Designing a minibinder against a DUF4376 domain-containing protein

A tryptophan stands out on a helical stretch of this DUF4376 domain-containing protein, with isoleucine and methionine beside it. Further along the site lie an aspartate, a tyrosine and a second tryptophan. The binder, 74 residues long, meets this surface with two helices. All structures and outcomes here are computed rather than measured, so read every effect on binding as a prediction.

Target sequence: MSESEPFGVNAAGERVPLSADDVAWIESMRDISSVDLAAYAASARWGAEVAGAKWNGWDLPTDDRSQAKYMAELQAVGLGVRGDPSPWKFPHGFELVSNAQVEEMAVAARVHVLACFAREGEVQAAISAGDVTTTPAIDEAFADVSAPWSASA

Starting binder: SLEYLIEWLERLIRQLDQAEEVLNAYQQQYDQGGISEEREEHLEKMIQKFEERVQKLEEYIDRVEELIIRVLEQ

Backbone model:
């Protein structure tokens, strides 16, 4: 204890042990500890989550609104109110989409979202282990969430 | 002790370097553009958050350095 005791300076300029306030302030710095890469990884995961997936060789949007549309259409299939097939507007144009294909699209969107969160879990663990230490390494982890990934790269 | 303060200073410098890297990455993404309005708003918030964090870390580093100087003047 005494060997680790810091020193301060009083109003007269004399060397004194650091005050209880100085020590308490230093101890409060544990809350400033870095979660910066963890925050960056969560942000990168959201970016990948809403960036879109592939289905049937086509772009399948996965922004929040699009995700809600797949679930609503799947519900319409379950309620028996969707014509089979019915038109669906993709980024490239209209296609006739069967009720079975609605289910495939909803699954594909969900698999993509789950893959994004699974990748974030891997990246957060790697950050905690010190195996990922830079923003480019985090960006690379989310470049293709369906592909295998290793922190050692 | 001096060792205690130096350890804290080293921790703070590493955190500052990391916070600056994150801020620079967000700033570059924001400046590059080609992103949704929602993503742009997110980046604006993150840039502000990390600017404030960098400033706070710089203030803490300054204060720890002052304490180190007081210890060394013995």
């Amino acid at each position: 204890m005494s060997e680790s005791e810091p020193f301060g300076v009083n109003a007269a300029g004399e060397r004194v042990p650091l005050s209880a306030d100085d020590v308490a302030w230093i101890e409060s710095m544990r809350d400033i500890s870095s979660v910066d890469l963890a925050a960056y990884a969560a942000s990168a995961r959201w970016g990948a989550e809403v960036a879109g997936a592939k289905w049937n060789g086509w772009d399948l949007p996965t922004d929040d609104r699009s995700q809600a549309k797949y679930m609503a259409e799947l519900q319409a299939v379950g309620l028996g109110v969707r014509g089979d097939p019915s038109p669906w507007k993709f980024p490239h144009g209209f296609e006739l989409v069967s009720n079975a294909q609605v289910e495939e699209m909803a699954v594909a969107a969900r698999v993509h979202v789950l893959a994004c969160f699974a990748r974030e879990g891997e990246v957060q663990a790697a950050i905690s282990a010190g195996d990922v230490t830079t923003t480019p390494a985090i960006d690379e982890a989310f470049a293709d969430v369906s592909a295998p990934w290793s922190a050692s790269a | 002790s001096l060792e205690y303060l130096i350890e804290w200073l080293e921790r703070l410098i590493r955190q500052l370097d990391q916070a600056e890297e994150v801020l620079n990455a967000y700033q570059q993404q924001y400046d590059q553009g080609g992103i949704s309005e929602e993503r742009e708003e997110h980046l604006e918030k993150m840039i502000q958050k990390f600017e404030e964090r960098v400033q706070k870390l710089e203030e803490y580093i300054d204060r720890v350095e002052e304490l180190i100087i007081r210890v060394l003047e013995q």

Each step mutates the parent, meaning the best design so far, and is compared with it. Mutations are always in the binder.

Step 1. Does L5→E, in the first helix, favour or disfavour binding? Result: It is predicted to disfavour binding, and the parent stays. L5 rests against the target's I26, whereas E5 lies against the target's F7 in a shifted pose. Binder Y4, W8 and Q15 also lose touch with target I26, M29 and S34, respectively. A charged carboxylate is a poor partner for isoleucine, and it probably unsettles this hydrophobic end of the interface.

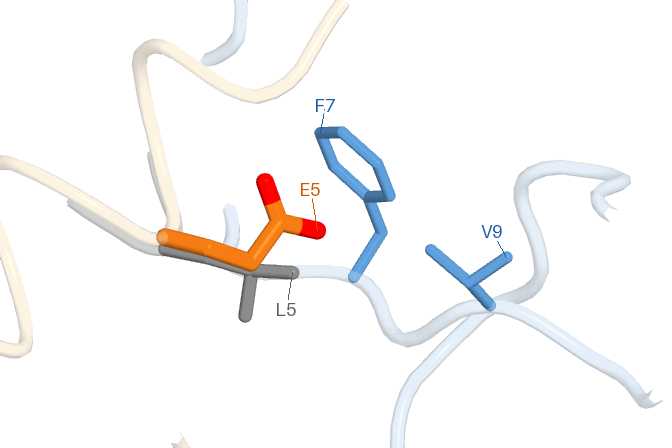
L5→E near target F7 and V9, with the old binder laid onto the new pose; in close-ups the old side chain is gray, the new one orange and the target's residues blue. These views use one predicted model apiece and draw its polar contacts as dashes; the text follows the consensus of the predictions, so the two can differ.

Step 2. Should the Q29→K variant bind worse than the parent? Result: No, it is expected to bind better, and it becomes the parent. Q29, in the first helix, hydrogen-bonds to the target's Y40. Lysine keeps that bond and adds a salt bridge to the target's D139. Elsewhere, binder R39 gives up its hydrogen bonds to target S43 and meets V50, while binder L67 leaves target L18. The new charge pair is the likeliest source of the gain.

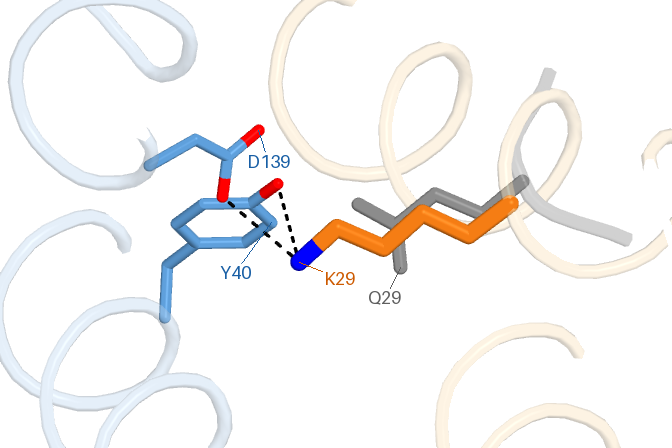
Q29→K with target Y40 and D139.

Step 3. What happens to binding with Q15→W and R63→F together? Result: Predicted binding gets far weaker, and neither mutation is kept. In the parent, Q15 in the first helix hydrogen-bonds to the backbone of target I32 and touches S34, while R63 in the second lies against target W25. The variant cannot be placed reliably on the target, so it offers no new contacts to interpret. A bulky indole may crowd position 15, or phenylalanine may be a poor substitute for the flexible arginine, but this step cannot separate the two.

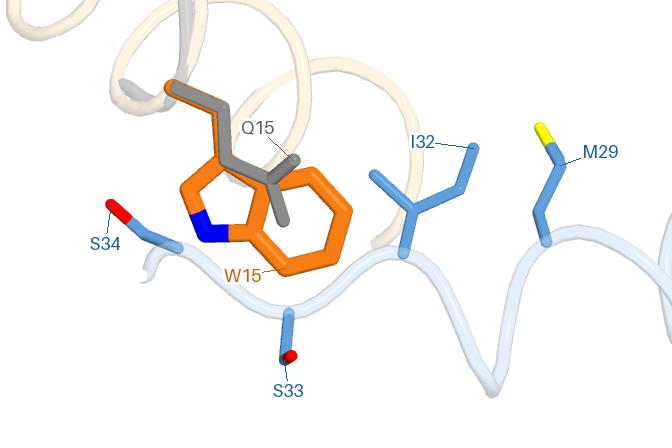
Q15→W near target M29, I32, S33 and S34, with the variant laid onto the earlier design's pose.

Step 4. Comment on whether Q18→R with Y60→F helps or hinders binding. Result: The pair hinders it in the model, and the parent stays. Q18, in the first helix, hydrogen-bonds to target S34 and touches D36 and L37. Arginine keeps L37 but bonds to the backbone of target T133 instead. In the second helix, Y60 covers target W25, M29 and I32, whereas F60 retains only W25. The pose moves: binder W8 and Q15 find new partners, while V64 leaves target M29 and L67 leaves target W25. Thinner coverage of the hydrophobic patch is a plausible cause, though either mutation could be responsible.

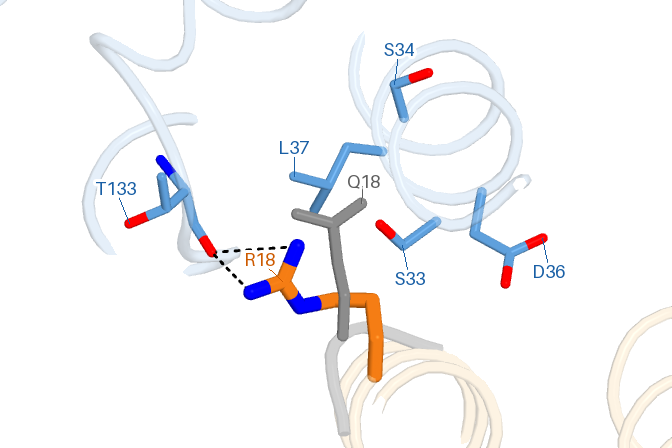
Q18→R with target S33, S34, D36, L37 and T133.

Step 5. Would E38→Q leave the binder worse off than the parent? Result: No, predicted binding is about the same, and the mutation is not kept. E38, in the second helix, rests on the target's W46, with its negative charge close to the target's D64. Glutamine preserves the tryptophan contact and removes the like-charge pairing. That repulsion apparently costs little, perhaps because water screens it.

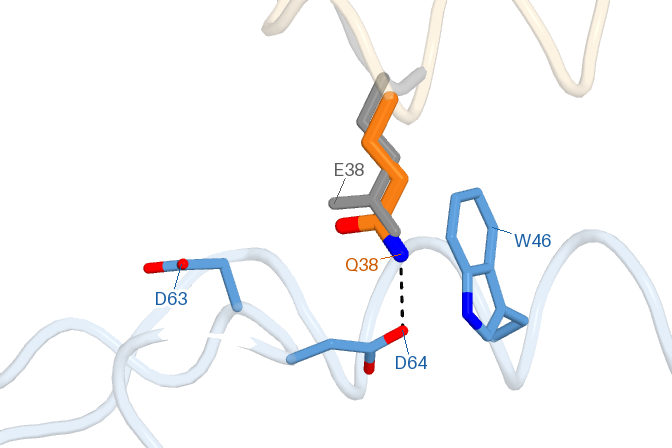
E38→Q with target W46, D63 and D64.

Step 6. How does binding respond to S1→L and E21→Q? Result: It is predicted to weaken, so both are dropped. S1, at the binder's tip, only grazes target P6 and F7, while leucine settles against P6. E21, in the first helix, hydrogen-bonds to the side chain and backbone of target T135. Glutamine keeps those bonds and also touches T134. Binder V64 loses target M29, but otherwise the contacts do little to explain the decline.

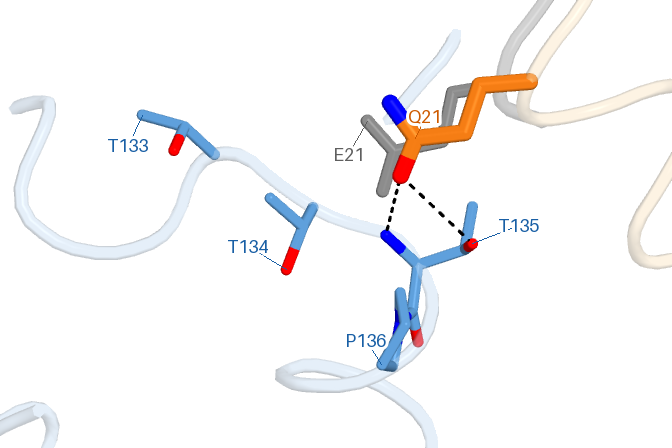
E21→Q with target T133, T134, T135 and P136.

Step 7. Is R39→Y favourable or unfavourable for binding? Result: It is predicted to be favourable and is carried forward. R39, in the second helix, lies across target W46, G47 and V50. Tyrosine keeps W46 and G47, lets go of V50 and hydrogen-bonds to the backbone of target S43. Binder Y26 also gains a bond to the backbone of target A39. A rigid ring with a polar tip seems well suited to a spot that offers both a tryptophan and a backbone partner.

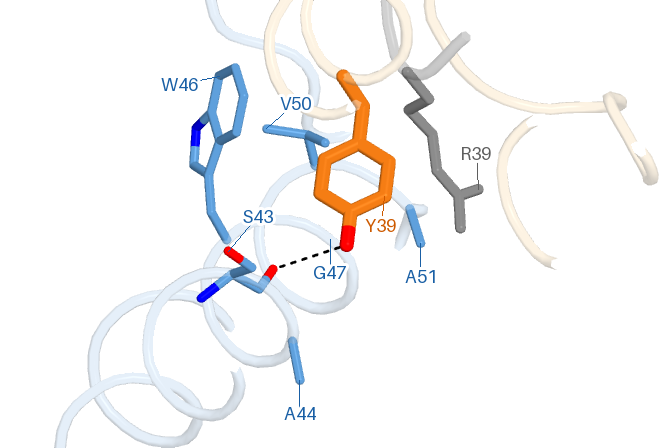
R39→Y with target S43, A44, W46, G47, V50 and A51.

Step 8. Should L72→A bind less well than the parent? Result: No, the modelled binding is much the same, and the parent stays. Near the end of the second helix, neither leucine nor alanine makes lasting contact with the target. Binder Q74 comes to touch target N10, with no evident benefit.

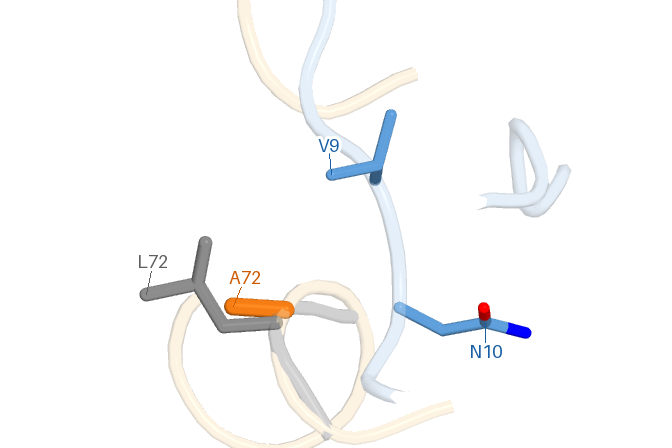
L72→A near target V9 and N10, with the old binder laid onto the new pose.

Step 9. What does E38→Q do to binding now that the parent carries Y39? Result: Very little; the prediction is roughly unchanged, and E38 stays. Glutamine again keeps the contact with target W46, and this time it replaces the repulsion from target D64 with a hydrogen bond. An exposed bond must compete with water, which may be why a tidier contact brings no gain.

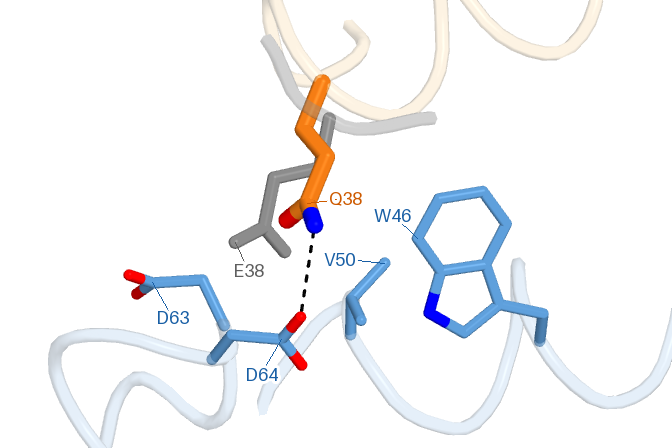
E38→Q with target W46, V50, D63 and D64.

Step 10. Comment on whether V64→M with L72→A favours binding. Result: It does, by prediction, and both mutations enter the new parent. In the outgoing parent, V64 in the second helix no longer holds a steady contact with the target. The longer methionine reaches target W25, and its flexible, sulfur-bearing chain suits an aromatic surface. Position 72 remains off the interface, and binder H42 loses its packing against target S43. Since L72→A alone made no difference to the same parent in step 8, methionine probably supplies the gain.

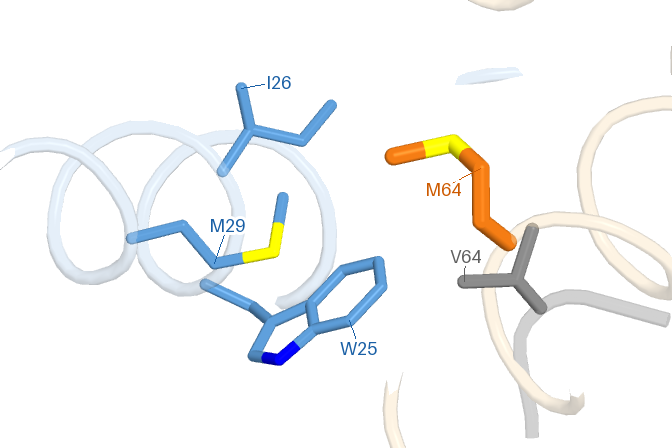
V64→M with target W25, I26 and M29.

Step 11. Is Y26→F likely to bind worse than the parent? Result: No, it is expected to bind about as well, and it is not adopted. Y26, in the first helix, sits against target Y40 and S43 and hydrogen-bonds to S43 and the backbone of A39. Phenylalanine keeps the packing but lacks the hydroxyl for those bonds. Binder Y39 gains a bond to the side chain of target S43, and binder H42 packs against that serine, which may compensate.

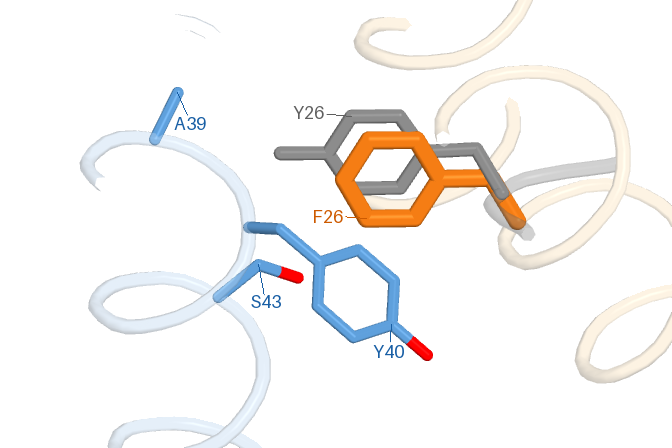
Y26→F with target A39, Y40 and S43.

Step 12. What happens to binding with D62→T? Result: Predicted binding hardly moves, and the parent stays. Neither side chain at this position in the second helix engages the target, so removing the charge probably has little to act on. Binder H42 regains its packing against target S43 without apparent effect.

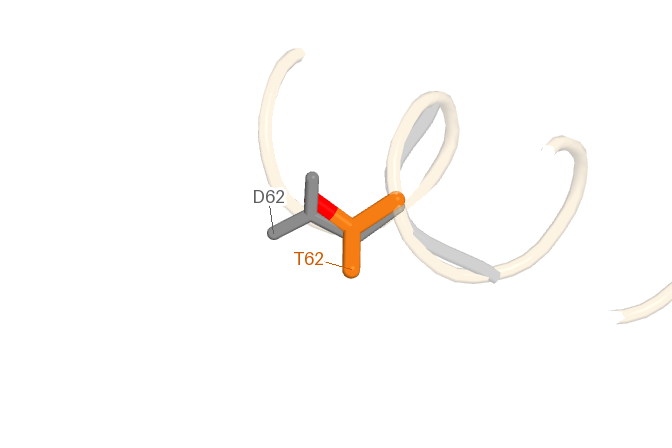
D62→T, with the old binder laid onto the new pose and no target residue close enough to be drawn.

Step 13. Do S1→L and Y26→F together favour or disfavour binding? Result: They are predicted to do neither, and are not kept. S1 has no stable partner here, whereas leucine touches target F7, G8 and L18. F26 repeats step 11, losing its hydrogen bonds while binder Y39 and H42 close in on target S43. Packing by the mobile tip seems to add little. This also points to E21→Q as the trouble in step 6, though the parent differed and that mutation is not tested alone.

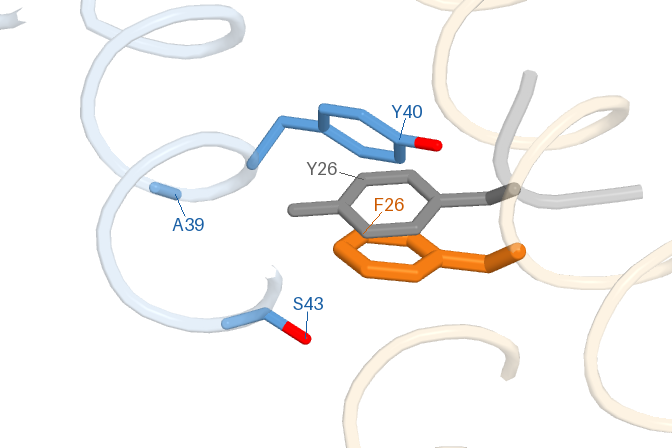
Y26→F with target A39, Y40 and S43.

Step 14. Should the R63→Y variant bind worse than the parent? Result: Yes, it is predicted to bind worse, and R63 stays. Arginine lies along the target's W25, where its long chain and positive charge both suit the indole ring. Tyrosine loses that contact and only brushes target D22. Binder Q18 also loses its bond to target S34, and binder L67 leaves D22. Together with step 3, this suggests that an aromatic ring cannot stand in for arginine here.

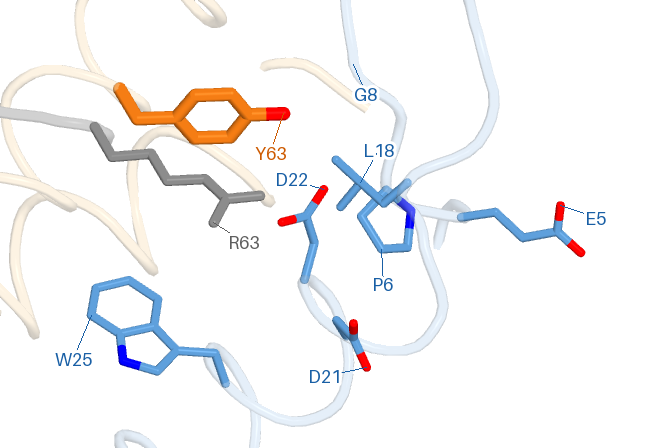
R63→Y with target L18, D21, D22 and W25 among the residues drawn.

Step 15. What becomes of binding with Y26→L? Result: It stays roughly level in the model, and the parent is retained. Leucine keeps the contact with target Y40 but loses tyrosine's packing on S43 and its bonds to S43 and A39. Binder Y39 and H42 again take up S43, and binder M46 meets target A39. With neighbours filling in, even the ring appears dispensable.

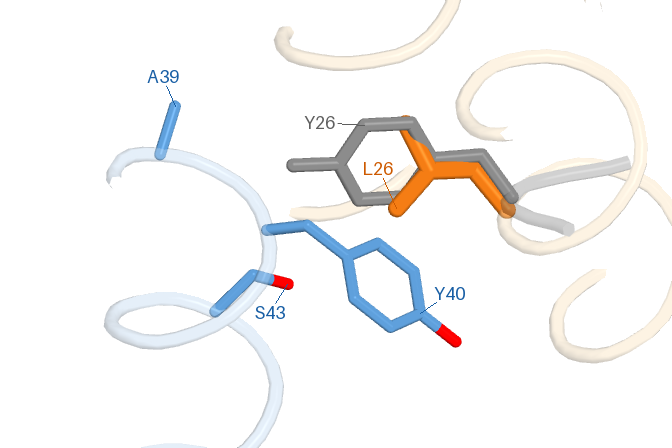
Y26→L with target A39, Y40 and S43.

Step 16. Comment on whether Q15→A with Y26→F helps or harms binding. Result: The computed effect is neutral, and neither is kept. Q15 touches target I32 in this parent, while alanine touches S33. F26 again trades its hydrogen bonds for closer contact of binder Y39 and H42 with target S43. Since Y26→F alone is neutral, position 15 seems to tolerate a small side chain.

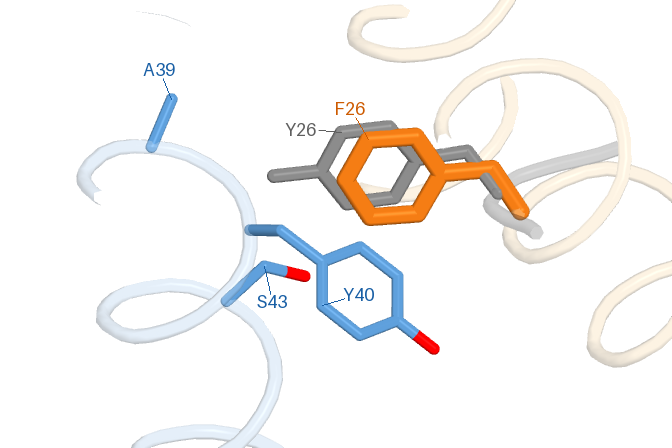
Y26→F with target A39, Y40 and S43.

Step 17. Would E59→L bind worse than the parent? Result: No, it is expected to bind about equally, and the parent stays. Neither glutamate nor leucine at this position in the second helix holds on to the target, so the added hydrophobic surface presumably goes unused.

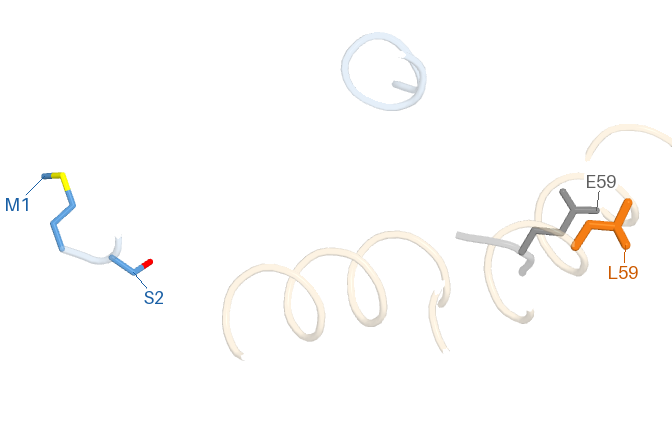
E59→L with target M1 and S2.

The best design is the one from step 10, carrying Q29→K, R39→Y, V64→M and L72→A. It is predicted to bind far better than the starting binder, and its interface is modelled with confidence.

Final binder: SLEYLIEWLERLIRQLDQAEEVLNAYQQKYDQGGISEEYEEHLEKMIQKFEERVQKLEEYIDRMEELIIRVAEQ

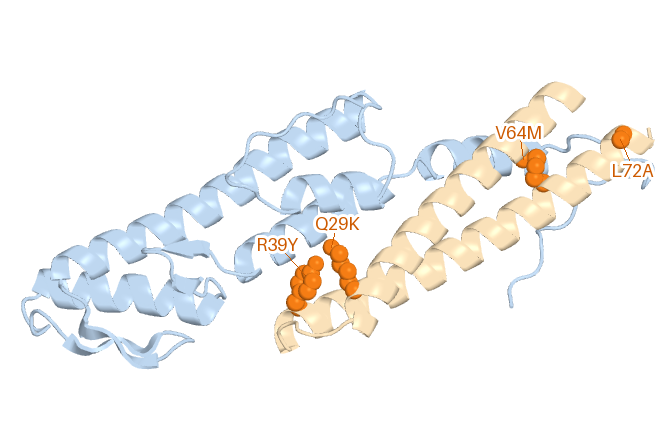
The whole final complex, with the target pale blue, the binder pale orange and the side chains that differ from the start as orange spheres.

The predictions favour hydrophobic cover over the target's W25, I26, M29 and I32, supplied by binder Y4, W8, L12, L57 and Y60, with arginine at 63 and methionine at 64 against W25. They also favour lysine at binder position 29 to pair with target D139, and tyrosine at 39 to meet target W46 and the S43 backbone. Binder Q18, E21 and R53 make polar links to target S34, T135 and D36, respectively, though none is tested alone. Binder position 26 accepts tyrosine, phenylalanine or leucine against target Y40, and 38 accepts glutamate or glutamine, while the changes tried at 1, 59, 62 and 72 show no benefit of their own. The predictions argue against glutamate at binder position 5 and an aromatic ring at 63. Tryptophan at 15, arginine at 18, glutamine at 21 and phenylalanine at 60 also call for caution, although each appears only in a pair that fares worse.